# Fitting a minibinder to an arginine-rich face of a peptidase S26 domain

This site asks a binder to deal with two kinds of chemistry at once. The target, a peptidase S26 domain-containing protein from Actinomycetota, presents valines, an isoleucine and a tryptophan on its strands, with arginines among them and in the adjoining loops. An 85-residue minibinder has to cover that nonpolar surface without stranding the positive charges. Every structure and binding outcome here is computed, not measured.

Target sequence: MATGQPGRRSPVRRFRVVEASMEPTLSPGDGVVAIRSRRARRGEIRVFEHPERPDFWLIKRVDHVRGDRFEAVSDNPGAGAVDSRVFGDVPIAGSYRVVWTVSAGR

Starting binder: QESKKIIAIVYLLALAKANDPEFDIDEFVFDIGGEEVTVRELMKRASLSREELRTFLEELVEITDAELEDEEIERAIDVIEAYRQ

This is the structural model for those sequences.
């Protein structure tokens, strides 16, 4: 199986919210602009690649930060349990901190 | 405060465009005083010198804890300057 070339992903990316796990904070259809950042802090929202599913990007709230990893939690209490309770702590490296949101329909 | 946020976002989008040729900067607009202003138009209106742009971008890096290389900063400045032509 071929892997992609080693390369540096863009330090600033746009993502579209497609699920309800961050409601009411973010709704499906919202856009976010996020910047790759070396330090995670409790309370921020980050976008990261699912640890076991390539090209499957998740957006979650940072809870506990443990060394070079963080606990990802959903804001929506009705969301499914696809967060750190299922896949464990997430590496900070390669994750993106949300710095701007654009509401759908605007 | 609002102006500083708009400037920071414009520079973040310039970084994105500089590092991804497929990035669609034209989908972003701001409502400023009831006028819809595109990011492209805001880049055209920028009056800052190259040195002033670098200073703002370096400050943005510090505030956001951004993981940026100097080359990525210089490319973002190049993008902004290209829009001013």

At the start, the binder's first helix and the phenylalanines after it lie against the nonpolar patch, while its acidic stretch from Asp65 to Glu72 faces the arginine-bearing loops. Each variant is built on the best design so far and compared with it.

## Variant 1

E27D with E69A is predicted to diminish binding sharply. In the starting design, binder Glu27 forms a salt bridge with target Arg14, and binder Glu69 with target Arg8. Shortening one acid and removing the other could weaken both pairs, but the variant yields no reliable complex to inspect.

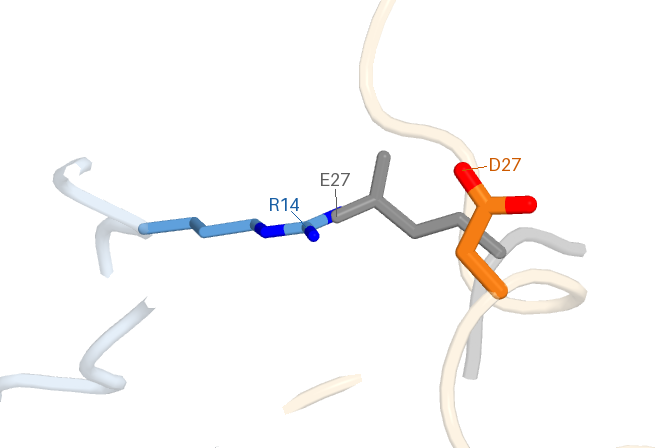
E27D beside target Arg14, with the old side chain in gray, the new one in orange and the target's residues in blue. Throughout, dashed lines are the polar contacts of just the one model drawn; the discussion ignores those that don't recur across predictions.

## Variant 2

Combining I9Y and E72Q gives a large predicted loss, with no dependable binding geometry. Binder Ile9 rests on target Trp100, and binder Glu72 lies against target Pro11 while pairing with Arg8. Tyrosine adds bulk and glutamine removes the charge; either could be responsible.

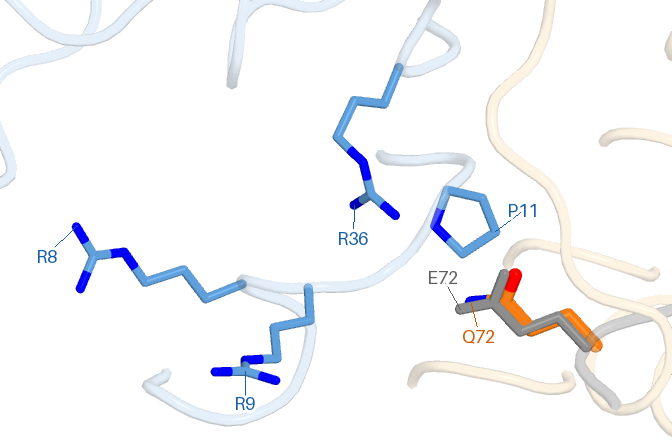
E72Q near target Arg8, Arg9, Pro11 and Arg36.

## Variant 3

A16G and E67D together are predicted to boost binding. Binder Gly16 only grazes target Val12, where alanine was in firm contact. In the binder's loop, Asp67 keeps the glutamate's backbone hydrogen bonds and its salt bridges to target Arg36 and Arg38, and also meets Ser37. The shorter acid may fit more snugly, though the edits are not separated. Both are carried forward.

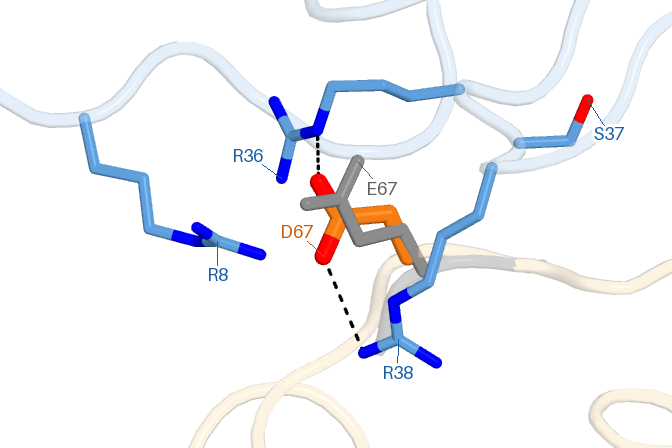
E67D among target Arg8, Arg36, Ser37 and Arg38.

## Variant 4

L68Q plus E72Q is expected to hurt badly, and the model cannot place the binder with confidence. Binder Leu68 covers target Pro11, and binder Glu72 now pairs with both Arg8 and Arg36 of the target. Two neutral amides plausibly give up a hydrophobic contact and a charge attraction together.

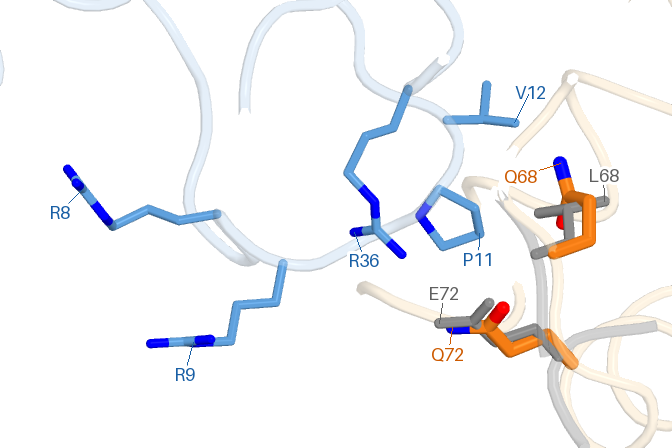
E72Q and L68Q near target Arg8, Arg9, Pro11, Val12 and Arg36.

## Variant 5

For N19T, F23M and E27A, the result is a predicted loss. Binder Thr19 adds a hydrogen bond to target Ser10, but Met23 keeps only target Arg13 of the phenylalanine's partners, letting go of Val12. Binder Ala27 cannot form the salt bridge to target Arg14. The lost contacts may outweigh the new bond.

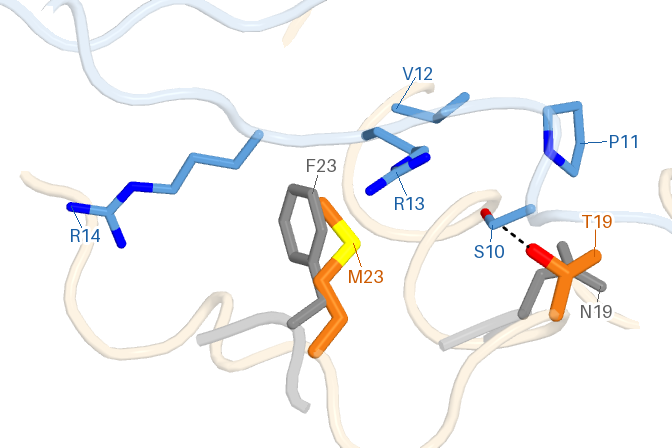
N19T and F23M beside target Ser10, Pro11, Val12, Arg13 and Arg14.

## Variant 6

L68I alone leaves predicted binding essentially unchanged. The binder's isoleucine still covers target Pro11 and also reaches Ile35, while binder Glu72 loses its salt bridge to target Arg36. Either hydrophobic isomer seems to serve, and leucine stays for now.

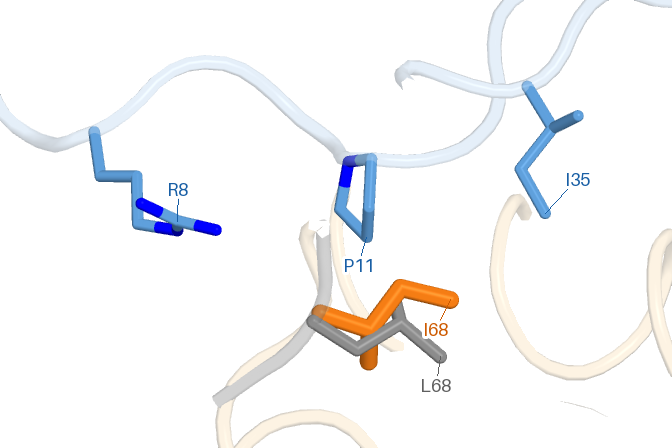
L68I near target Arg8, Pro11 and Ile35.

## Variant 7

E69D paired with E72Y is predicted to diminish binding severely, leaving no trustworthy complex. Both binder glutamates pair with target Arg8 in the best design so far. Aspartate keeps its charge with less reach and tyrosine has none, so that arginine may be left poorly partnered.

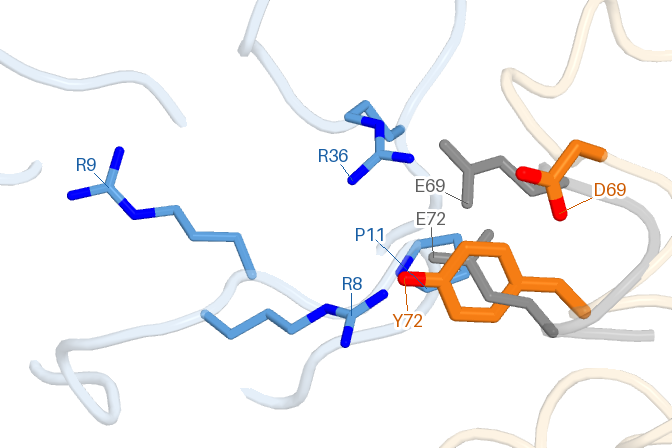
E72Y and E69D near target Arg8, Arg9, Pro11 and Arg36.

## Variant 8

A66V, E69K and E72D bring a large predicted loss, with the binder's position unresolved. Valine enlarges the binder residue facing target Ile35, while lysine puts a positive charge where an acid met target Arg8, and the other acid there is shortened. Repulsion is a reasonable suspect, but no edit is isolated.

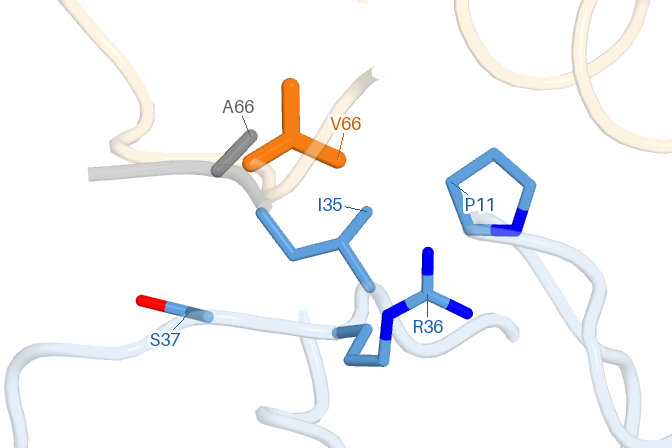
A66V near target Pro11, Ile35, Arg36 and Ser37.

## Variant 9

T64M with L68I is expected to help. Binder Thr64, in the third helix, only brushes the target, whereas methionine lies against target Ile35 and Val99 and makes a backbone hydrogen bond to Arg97. Binder Ile68 again touches target Pro11 and Ile35. Since L68I alone was neutral on this background, the long, flexible methionine is the likelier source of the gain. Both edits are kept.

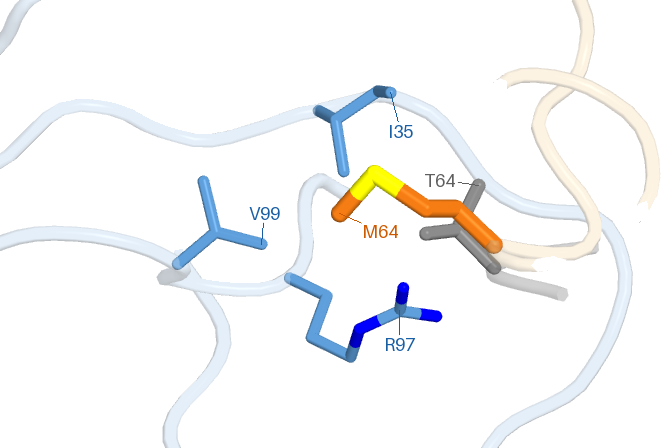
T64M beside target Ile35, Arg97 and Val99.

## Variant 10

The set I9M, E22G and E72D is predicted to diminish binding greatly. Binder Met9 still meets target Trp100, and position 22 makes no lasting contact either way. Binder Asp72 stays on target Pro11 but loses the salt bridge to Arg8, and binder Asp67 lets go of that arginine too. This suggests that reach matters at position 72 as well as charge.

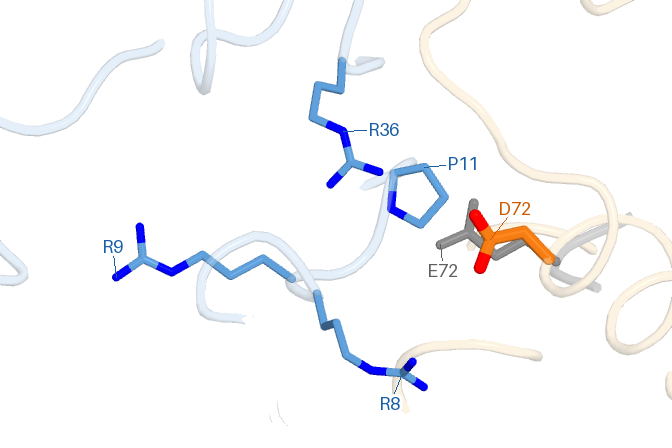
E72D near target Arg8, Arg9, Pro11 and Arg36.

## Variant 11

M64A, D67Y and E72D are expected to hurt substantially, and no credible complex emerges. Alanine removes the binder's methionine from target Ile35 and Val99, tyrosine replaces an acid paired with target Arg8 and Arg36, and the acid at 72 is shortened. Any of these could contribute.

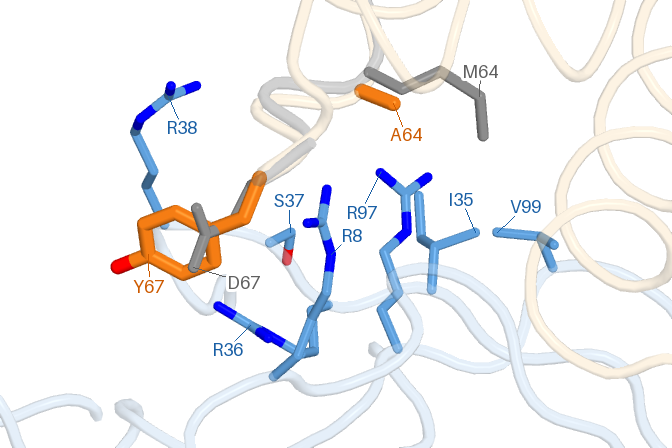
D67Y and M64A among target Arg8, Ile35, Arg36, Ser37, Arg38, Arg97 and Val99.

## Variant 12

On its own, N19F is a predicted loss. The binder's phenylalanine touches target Ser10 and Pro11 just as asparagine does, yet contacts disappear elsewhere, including binder Ala66 with target Ile35 and a backbone hydrogen bond from binder Asp67 to target Arg8. The ring may be nudging the partners out of register.

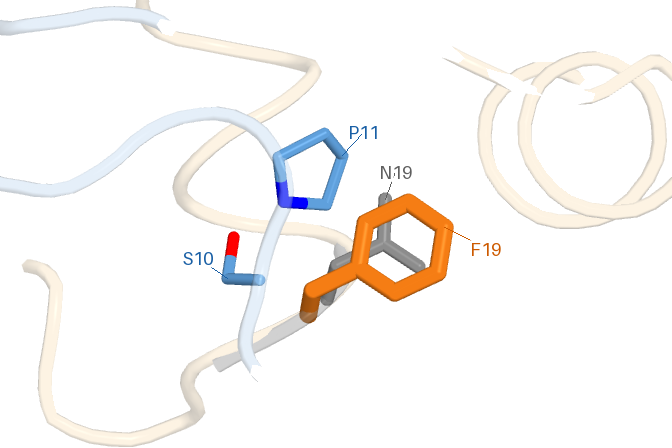
N19F beside target Ser10 and Pro11.

## Variant 13

Together, K17R, A66L and R84N are predicted to boost binding, and all three are carried forward. Only binder position 66 steadily touches the target, and leucine keeps alanine's contact with target Ile35 and backbone hydrogen bond to Arg38. Binder Leu12 gains target Ile35 as Ile68 leaves it, and binder Ile9 reaches target Val99. Better hydrophobic packing is plausible, but the two edits away from the interface may also count.

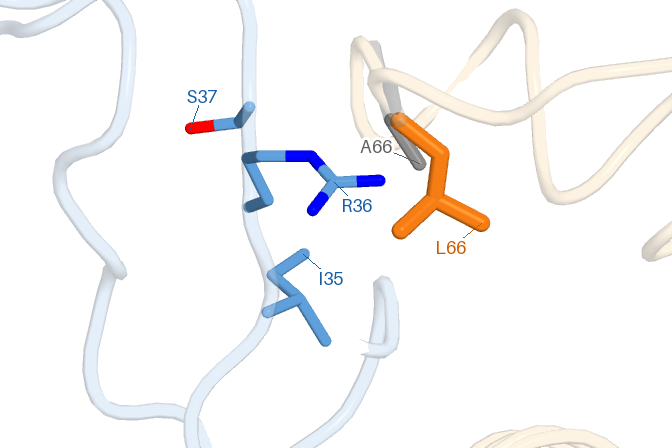
A66L near target Ile35, Arg36 and Ser37.

## Variant 14

E22S, F23M and I68L produce no appreciable predicted change and are not kept. Binder Ser22 has no lasting contact, and Leu68 covers target Pro11 as isoleucine does. Met23 only skims target Arg13 and Arg14, where phenylalanine sat firmly. New contacts may compensate, among them binder Phe28 with target Arg14 and binder Glu72 with target Arg36.

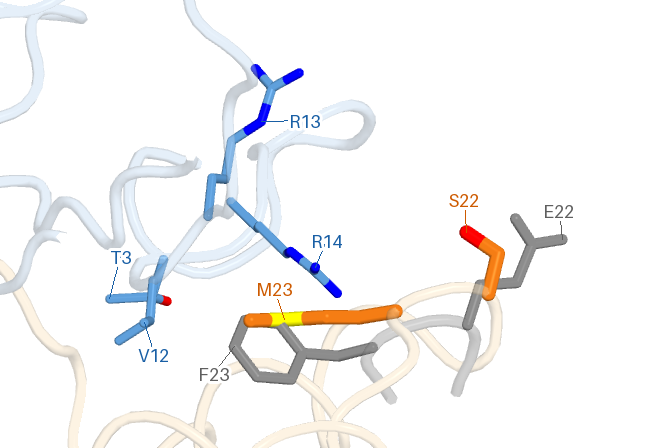
F23M and E22S near target Thr3, Val12, Arg13 and Arg14.

## Variant 15

The single edit N19S gives a predicted gain and is retained. The binder's serine keeps target Ser10 but releases Pro11. Binder Phe28 settles against target Arg14 and binder Ile68 gains a backbone hydrogen bond to target Arg38, although some contacts elsewhere lapse. Given the phenylalanine result, a small residue here may let the rest of the binder seat better.

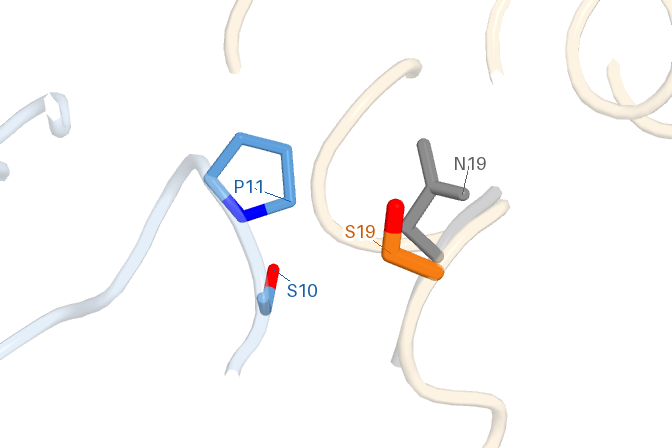
N19S beside target Ser10 and Pro11.

## Variant 16

D24G with D67E is expected to hurt. Binder Gly24 gains a backbone hydrogen bond to target Arg14, but Glu67 keeps only the salt bridge to target Arg36, where aspartate also engages Arg8 and Arg38. Binder Glu72 loses target Arg8 as well. Like variant 3, this points toward the shorter acid at 67, again with a second edit present.

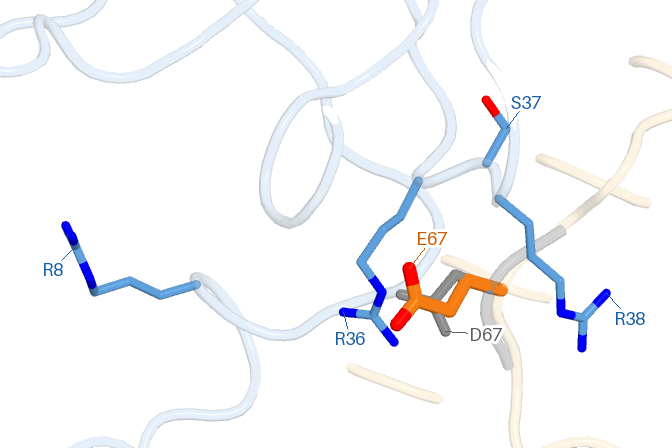
D67E among target Arg8, Arg36, Ser37 and Arg38.

## Variant 17

L13F and E71D amount to a large predicted loss. Binder Phe13 meets target Val33 as leucine does, and Asp71 gives up only a glancing contact with target Thr3. Elsewhere, binder Ile9 leaves target Val99 and binder Ile68 loses its bond to target Arg38, while other contacts form. The ring may shift the first helix, but the contacts do not explain so steep a drop.

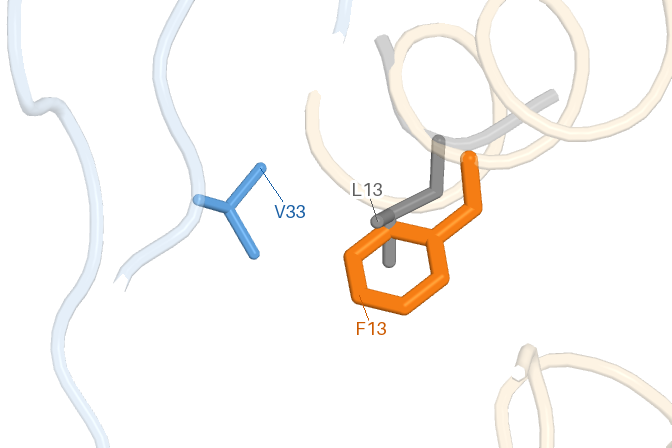
L13F beside target Val33.

## What this target wants

The best design overall is variant 15, which carries A16G, K17R, N19S, T64M, A66L, E67D, L68I and R84N. Its interface is modelled confidently, and it is predicted to bind far better than the starting design.

Final binder: QESKKIIAIVYLLALGRASDPEFDIDEFVFDIGGEEVTVRELMKRASLSREELRTFLEELVEIMDLDIEDEEIERAIDVIEAYNQ

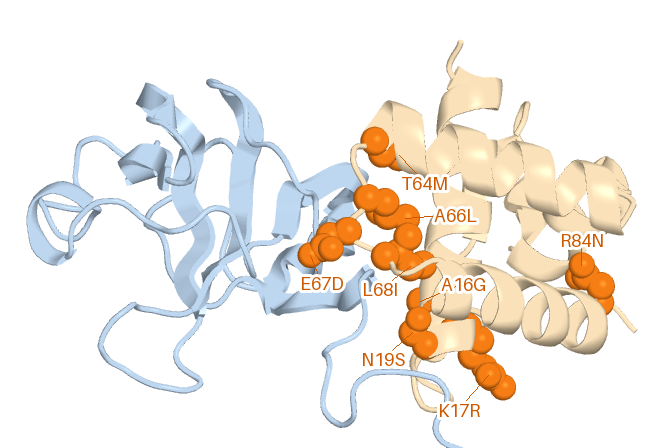
The final complex, with the target in pale blue, the binder in pale orange and the side chains that differ from the start as orange spheres.

The predictions favor acids of particular lengths against the target's arginines. Binder Asp67 pairs with target Arg8, Arg36 and Arg38, binder Asp65 with target Arg41, and binder Glu72 with target Arg8, while the binder's backbone from 65 to 68 adds hydrogen bonds. Every variant that replaces Glu69 or Glu72 is a large predicted loss, although neither is ever edited alone.

On the nonpolar patch, the predictions favor aliphatic side chains: binder Leu12, Met64 and Leu66 around target Ile35, binder Ile9 on target Val99 and Trp100, and binder Leu13 on target Val33. Binder position 68 accepts leucine or isoleucine over target Pro11. The binder's Phe23 and Phe28 flank target Arg14, and its Phe30 meets target Trp100.

Opposite target Ser10, the predictions favor a small serine at binder position 19 and disfavor phenylalanine. With less certainty, since these edits come in company, they also argue against aromatic rings at binder positions 9 and 13, and against neutralizing or reversing the charges that face target Arg8.